# Substitutions in a minibinder for an Empedobacter protein

The target is a T9SS type A sorting domain-containing protein from Empedobacter.

Target sequence: GNSTQESKGNKGQSDFYLVKLGDKSVAAKRDDIEVYPNPTPDIVNVLINKEFEKATIEVYNLTGQHLQTKEVNYRSTPVSLGKYPAGVYILKIKTNNQTESIKIIKK

Starting binder sequence: GRVVAYINARNRDEGLYVFVNFERDKDGRLRPVSVTAQRNTPDKTLEKQIEADDIDFDPDKNRITVEFDGYTIEIDFDYDKGEVDVRFLQ

Predicted starting complex, target first:
């Protein structure tokens, strides 16, 4: 099963933790795309485990409003949701010839 | 390679966030492969992304050091214990 191990410290409202990933711990799993953590307190990572020439990640809220677009330059792309209120968001991961839609819960 | 662990760190008062992805190398050692640092305040939105070969990583101490927006961010981790300590130093 999943385990989350956290360590605390620092001044102000600081928190930090290390998470070990299991084979099936990611929130959404399509053959070659993993998105984690879900729920996320702030940053969600999009990991594309296949080769691609171009990819983008688009973020939408539940009303369909586009919030950001981020180019994928590396296999792993962090997407910050920190400036958005808690709620549900849709990530659309567009690879060369595919679009995957994944729901993310921001806490 | 495949990401096997991550660190998520933030200082809410300063609007600082750091995310680190880890993989295992061929010898099974845990190594950071990406670092993202962000500053999000009412007046600033800044981001720095650092990839594997450019990450300031001391494998003997398991320490990652990030210079960002006037901060030195030190990250000490122990994967086996699942422990991490992060200092946002100015």
């Amino acid at each position: 099963g999943n385990s989350t191990q956290e360590s605390k410290g620092n001044k102000g409202q600081s928190d930090f933790y290390l998470v070990k990933l299991g084979d099936k711990s990611v929130a959404a799993k399509r053959d070659d795309i993993e998105v984690y953590p879900n729920p996320t307190p702030d940053i969600v990572n999009v990991l594309i485990n296949k080769e691609f020439e171009k990819a983008t990640i688009e973020v939408y809220n539940l009303t369909g409003q586009h919030l950001q677009t981020k180019e994928v330059n590396y296999r792993s792309t962090p997407v910050s949701l920190g400036k958005y209120p808690a709620g549900v968001y849709i990530l659309k991961i567009k690879t060369n010839n595919q679009t995957e839609s994944i729901k993310i819960i921001k806490k | 390679g495949r990401v096997v662990a991550y660190i998520n760190a933030r200082n809410r008062d300063e609007g600082l966030y750091v995310f680190v992805n880890f993989e295992r190398d061929k010898d099974g050692r845990l190594r950071p492969v990406s670092v993202t640092a962000q500053r999000n305040t009412p007046d600033k939105t800044l981001e720095k992304q650092i990839e594997a070969d450019d990450i300031d990583f001391d494998p003997d101490k398991n320490r990652i050091t990030v210079e960002f927006d006037g901060y030195t961010i030190e990250i000490d981790f122990d994967y086996d214990k699942g422990e991490v300590d992060v200092r946002f130093l100015q």

All structures and binding outcomes here are computed predictions, and none comes from an experiment.

## Valine in place of Gln49, asparagine in place of Glu83

Q: What do these substitutions in binder strands 4 and 7 do?

A: Predicted affinity is about the same, so the starting design remains the incumbent, the best so far. Val49 gives up glutamine's contact with target Tyr74, apparently at little cost. Position 83 only grazes the target with either side chain.

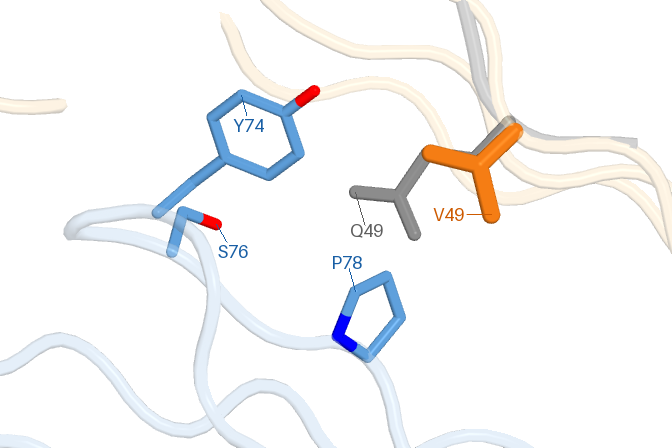
Valine (orange) in place of Gln49 (gray), with target Tyr74, Ser76 and Pro78 (blue). The close-ups each come from a single predicted structure, whose polar contacts are dashed; the text follows the consensus of the predictions, so the two can differ.

## Lysine in place of Phe19

Q: How does a charged side chain fare here in binder strand 2?

A: It is predicted to destabilize the complex. Phe19 rests against target Ile43 and Asn45, whereas the lysine variant cannot be placed reliably, leaving its contacts uncertain. A charge is probably a poor replacement for a ring that covers nonpolar surface.

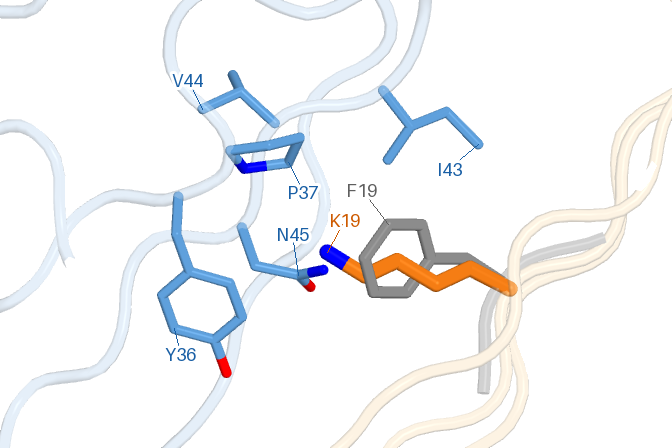
Lysine in place of Phe19, overlaid on the incumbent's pose, near target Tyr36, Ile43 and Asn45.

## Alanine in place of Gln38

Q: What follows from trimming this residue in binder strand 3?

A: Predicted affinity increases greatly, and the variant becomes the incumbent. Glutamine's hydrogen bond to target Ser80 gives way to a nonpolar contact between alanine and target Pro78. A methyl group may let the surfaces settle together more easily.

Elsewhere, binder Arg2 leaves the like charge of target Lys29 for a salt bridge with target Asp32 and a hydrogen bond to target Asn49, which may contribute. Binder Asn11 and Val84 lose contacts with target Ser14 and Leu18, respectively.

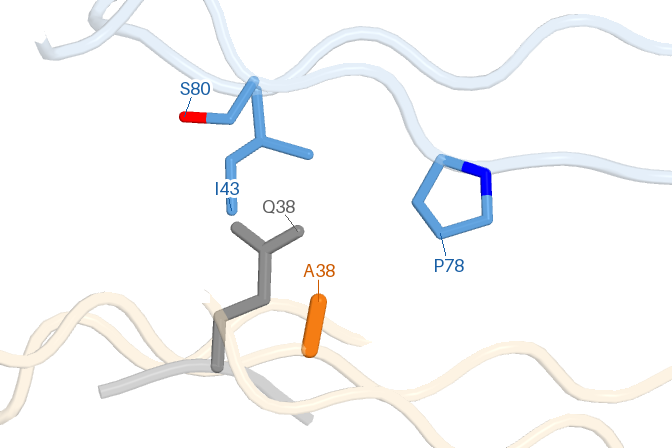
Alanine in place of Gln38, with target Ile43, Pro78 and Ser80.

## Leucine in place of Asn8, serine in place of Thr41

Q: How does the interface respond to this pair in binder strands 1 and 3?

A: The modelled interface improves, and both substitutions are carried forward. Leu8 loses asparagine's side-chain hydrogen bond to target Tyr17 but keeps the backbone pairing and packing there. It also trades target Tyr36 and Pro37 for Ile43, a plausible partner for a hydrophobic side chain.

Binder Arg10 gains a salt bridge to target Asp42, while binder Arg2 loses its recent contacts. Position 41 has no lasting target contact, so leucine is the likelier cause, although the pair does not isolate it.

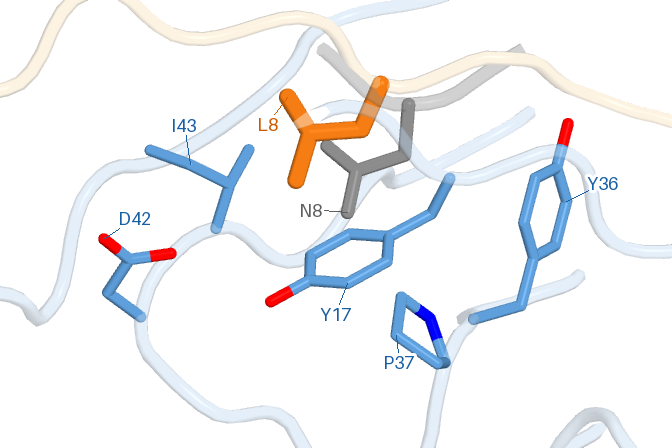
Leucine in place of Asn8, with target Tyr17, Tyr36, Asp42 and Ile43.

## Leucine in place of Glu51

Q: What happens when this acid in binder strand 4 turns nonpolar?

A: The substitution is expected to hurt. Both side chains lie against target Tyr74, so the contacts do not explain the loss.

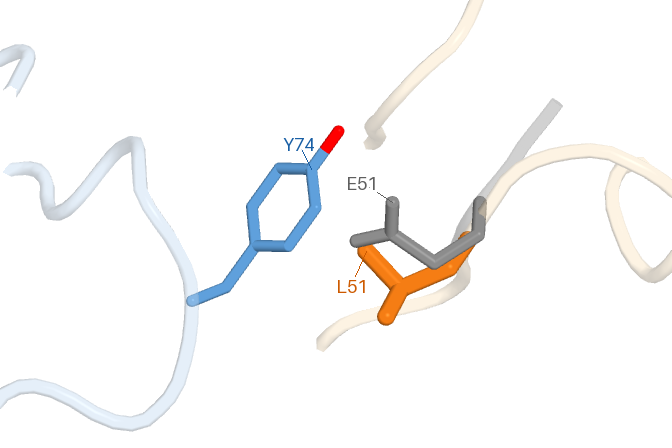
Leucine in place of Glu51, beside target Tyr74.

## Leucine in place of Phe77

Q: Does the ring at this site in binder strand 6 matter?

A: Predicted affinity hardly moves, and the incumbent stays. The ring's glancing contact with target Leu18 disappears, as do the contacts between binder Tyr79 and target Lys20. These interactions appear dispensable.

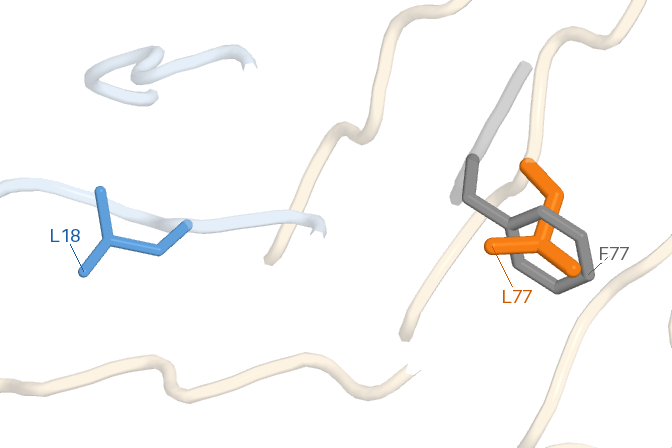
Leucine in place of Phe77, with target Leu18.

## Tryptophan in place of Arg12, methionine in place of Glu51

Q: What comes of removing charges from a binder loop and strand 4?

A: The modelled interface is about as good as before, and neither substitution is kept. Trp12 preserves the backbone hydrogen bond with target Gln13, and its packing against target Gln13 and Ser14 may offset the lost salt bridge to target Asp15. Met51 still meets target Tyr74, so lost charge alone may not explain leucine's earlier result there.

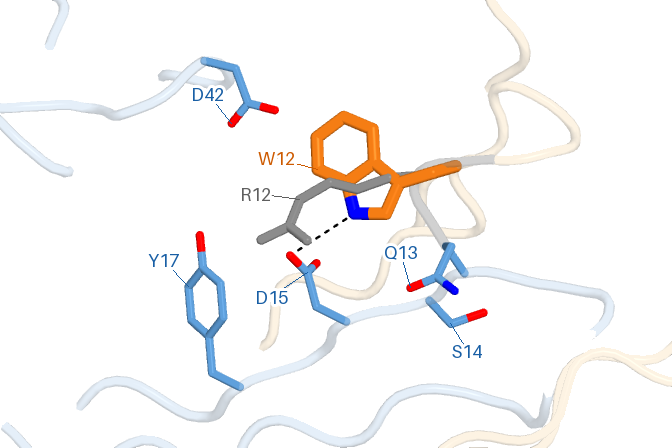
Tryptophan in place of Arg12, with target Gln13, Ser14 and Asp15.

## Lysine in place of Leu8

Q: How does lysine compare with leucine in binder strand 1?

A: Predicted affinity decreases. Lys8 keeps the backbone pairing with target Tyr17 but contacts target Tyr36 instead of Ile43. Binder Arg10 loses its salt bridge to target Asp42, although binder Arg2 regains its bridge to target Asp32. The site seems to prefer a nonpolar group, and a positive charge may also unsettle nearby Arg10.

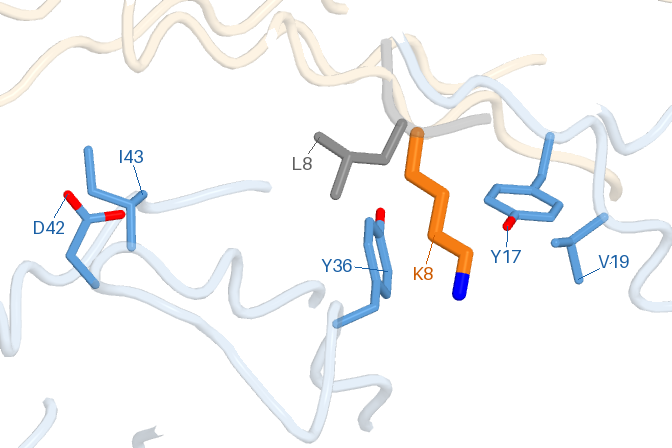
Lysine in place of Leu8, with target Tyr17, Tyr36, Asp42 and Ile43.

## Isoleucine in place of Gly82

Q: What does adding a side chain here in binder strand 7 do?

A: Predicted stability is essentially unchanged, so glycine stays. Where glycine only brushes target Asn2, Ile82 reaches target Glu6, Leu18 and Lys20, and its backbone hydrogen-bonds to target Ser7. Binder Tyr79 loses its hydrogen bond to target Lys20. Added contact need not mean tighter predicted binding.

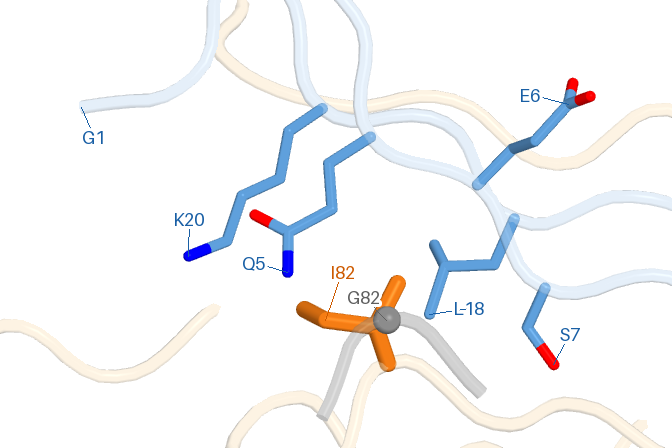
Isoleucine in place of Gly82, with target Glu6, Ser7, Leu18 and Lys20.

## Tryptophan in place of Arg12, tyrosine in place of Arg87

Q: How do aromatic replacements for these binder arginines fare?

A: They are expected neither to help nor to hurt, and the incumbent stands. Trp12 again loses the salt bridge, but lies along target Gln13, Ser14 and Asp15 and hydrogen-bonds to that aspartate, possibly compensating. Position 87, in strand 7, has no persistent target partner before or after.

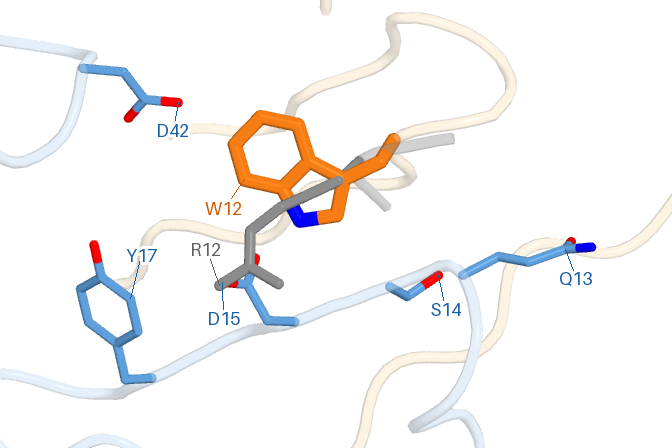
Tryptophan in place of Arg12, with target Gln13, Ser14, Asp15 and Tyr17.

## Glutamine in place of Glu47, proline in place of Gln90

Q: What is the effect of altering strand 4 and the binder's C-terminus together?

A: The pair is predicted to destabilize the complex severely. Glu47 forms a salt bridge with target Lys70, which neutral glutamine scarcely reaches. A new hydrogen bond from binder Asn40 to target Ser80 does not make up the difference. The lost charge pair is the likely cause, since position 90 stays off the interface, but an effect of proline on the fold cannot be excluded.

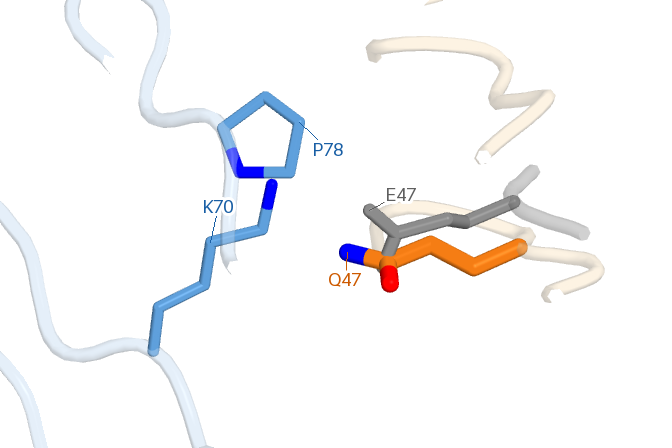
Glutamine in place of Glu47, with target Lys70 and Pro78.

## Leucine in place of Tyr6

Q: How does an aliphatic side chain do at this site in binder strand 1?

A: The modelled interface deteriorates sharply. Leu6 retains the backbone pairing with target Val19 and still touches target Val19 and Pro37, but loses target Leu21 and Tyr36. The salt bridge from binder Glu23 to target Arg75 also goes, as does binder Phe19's contact with target Tyr36. Leucine seems too small to span the patch that the ring covers.

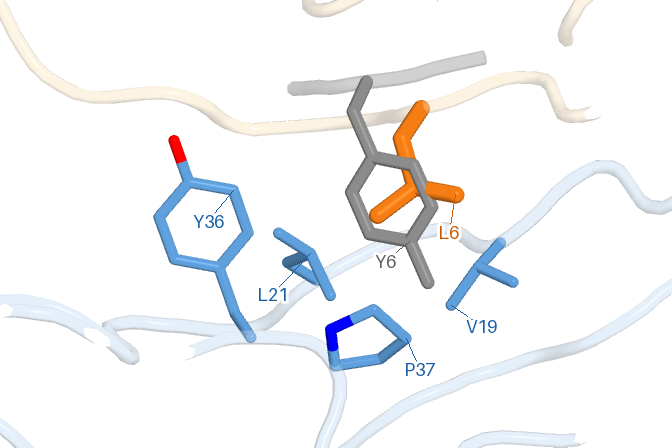
Leucine in place of Tyr6, with target Val19, Leu21, Tyr36 and Pro37.

## Phenylalanine in place of Val86

Q: What does extra bulk do here in binder strand 7?

A: Predicted affinity stays level, and valine is retained. The residue exchanges contact with target Phe16 for contact with target Ser14, apparently an even trade.

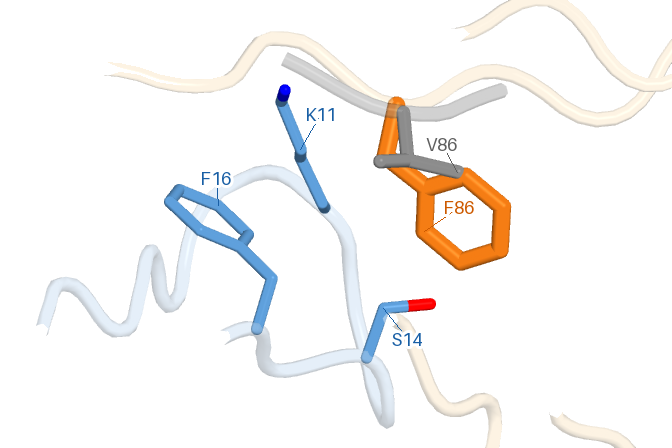
Phenylalanine in place of Val86, with target Lys11, Ser14 and Phe16.

## Glutamate in place of Asp85

Q: Does lengthening this acid in binder strand 7 make a difference?

A: Predicted binding is much the same, and the incumbent remains. Glutamate forms a salt bridge with target Lys11, whereas aspartate has no regular partner. The cost of ordering flexible side chains and displacing their water may cancel the attraction.

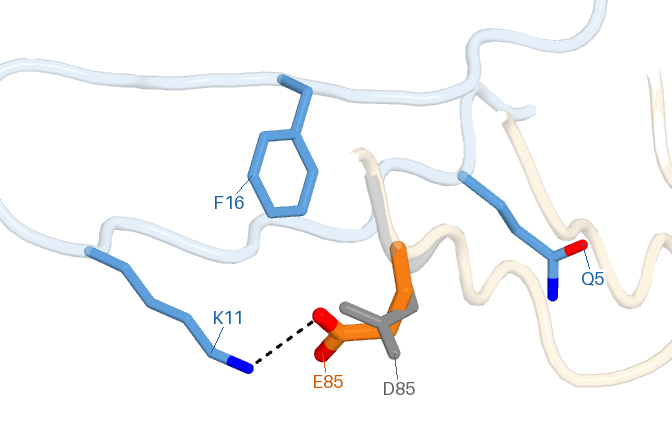
Glutamate in place of Asp85, with target Gln5, Lys11 and Phe16.

## Leucine in place of Phe88

Q: What follows from replacing this ring in binder strand 7?

A: Predicted affinity decreases steeply. Phe88 only skims target Gly9, Asn10, Ser14 and Phe16, and leucine holds none of them. The binder also shifts, and its Val4 and Phe88-distant Tyr6 lose backbone hydrogen bonds to target Leu21 and Val19. The ring may therefore support the binder shape that keeps strand 1 aligned.

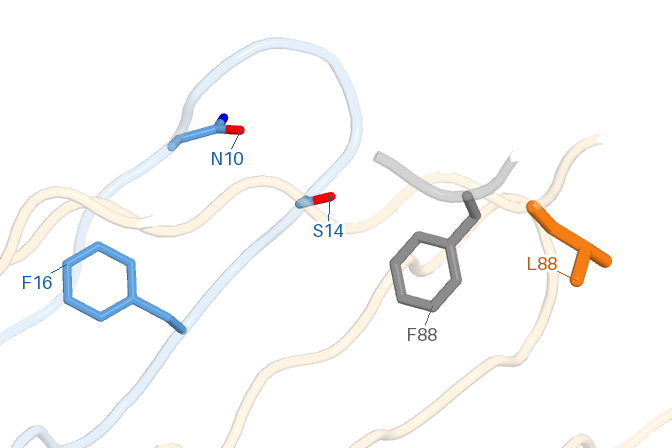
Leucine in place of Phe88, with target Asn10, Ser14 and Phe16.

## Aspartate in place of Arg12, isoleucine in place of Gln49

Q: How does the binder fare with a reversed loop charge and a branched residue in strand 4?

A: The combination is expected to hurt. Asp12 loses both the backbone bond to target Gln13 and the salt bridge to target Asp15, while Ile49 loses target Tyr74 and Ser76. The binder repositions, and its Glu47 parts from target Lys70.

Repulsion between the aspartates is a plausible cause, because variants carrying Trp12 or Val49 are tolerated. Neither substitution is tested alone, however.

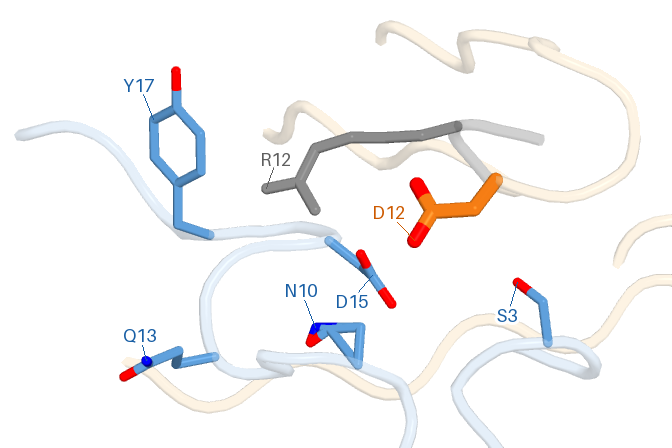
Aspartate in place of Arg12, with target Gln13, Asp15 and Tyr17.

## Phenylalanine in place of Tyr6

Q: What happens when this ring in binder strand 1 loses its hydroxyl?

A: The substitution is predicted to stabilize the complex, giving a new incumbent. Phe6 keeps the backbone bond to target Val19 and covers target Val19, Leu21, Tyr36 and Pro37 just as tyrosine does. The contacts alone do not explain the gain. Together with the leucine variant, it suggests that this patch suits a full ring but has little use for a polar tip.

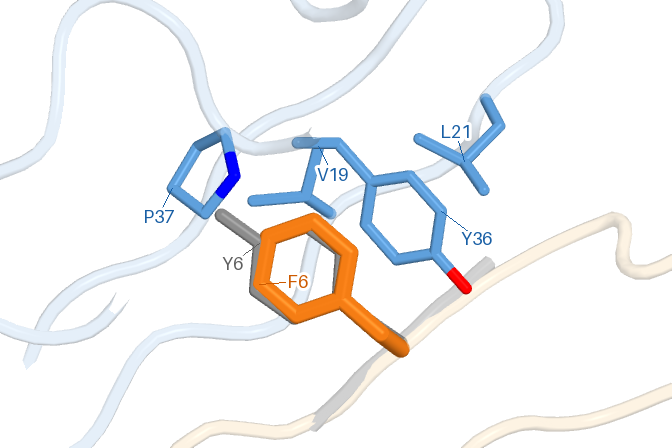
Phenylalanine in place of Tyr6, with target Val19, Leu21, Tyr36 and Pro37.

## Isoleucine in place of Ser34, tyrosine in place of Phe77

Q: What do larger side chains in binder strands 3 and 6 bring?

A: The modelled interface deteriorates. Ile34 sits against target Ser76, which serine only grazes, and position 77 stays clear of the target. The binder moves, separating its Glu23 from target Arg75 and its Glu51 from target Tyr74. Isoleucine may act as a wedge, or the new hydroxyl may disturb the fold; this variant cannot distinguish them.

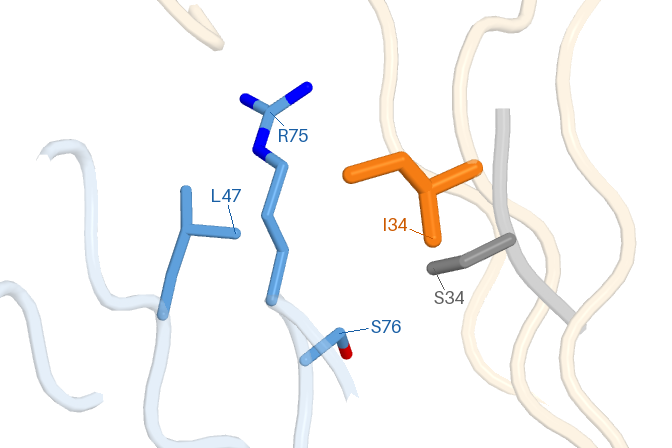
Isoleucine in place of Ser34, with target Leu47, Arg75 and Ser76.

## The resulting design

The best design carries phenylalanine in place of Tyr6, leucine in place of Asn8, alanine in place of Gln38 and serine in place of Thr41. Its predicted binding is far better than the starting design's, and its interface is modelled with confidence.

Final binder sequence: GRVVAFILARNRDEGLYVFVNFERDKDGRLRPVSVTAARNSPDKTLEKQIEADDIDFDPDKNRITVEFDGYTIEIDFDYDKGEVDVRFLQ

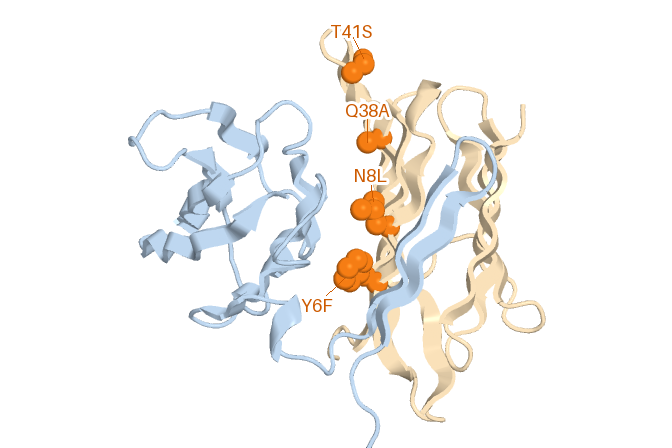
The final complex, with the target pale blue, the binder pale orange and the substituted side chains as orange spheres.

## What this target wants from a binder

The predictions favor a binder whose first strand and adjoining loop pair with the target backbone from Gln13 to Leu21. Along that strand, they favor phenylalanine at position 6, across target Val19, Leu21, Tyr36 and Pro37, and a nonpolar residue such as leucine at position 8, against target Tyr17 and Ile43. Beyond it, they favor binder Phe19 over target Ile43, a small residue at position 38 near target Pro78, and binder Phe88, which may support the pose.

Complementary charges surround these contacts. Binder Glu47 pairs with target Lys70, binder Glu23 with target Arg75, and binder Arg10 with target Asp15 and Asp42. Binder position 12 accepts arginine or tryptophan.

The predictions argue against lysine at binder positions 8 or 19 and leucine at 6, 51 or 88. Less certainly, because the substitutions come in pairs, they disfavor neutralizing Glu47, an acid at 12 and bulk at 34. New contacts from binder positions 82, 85 and 86 bring no predicted gain.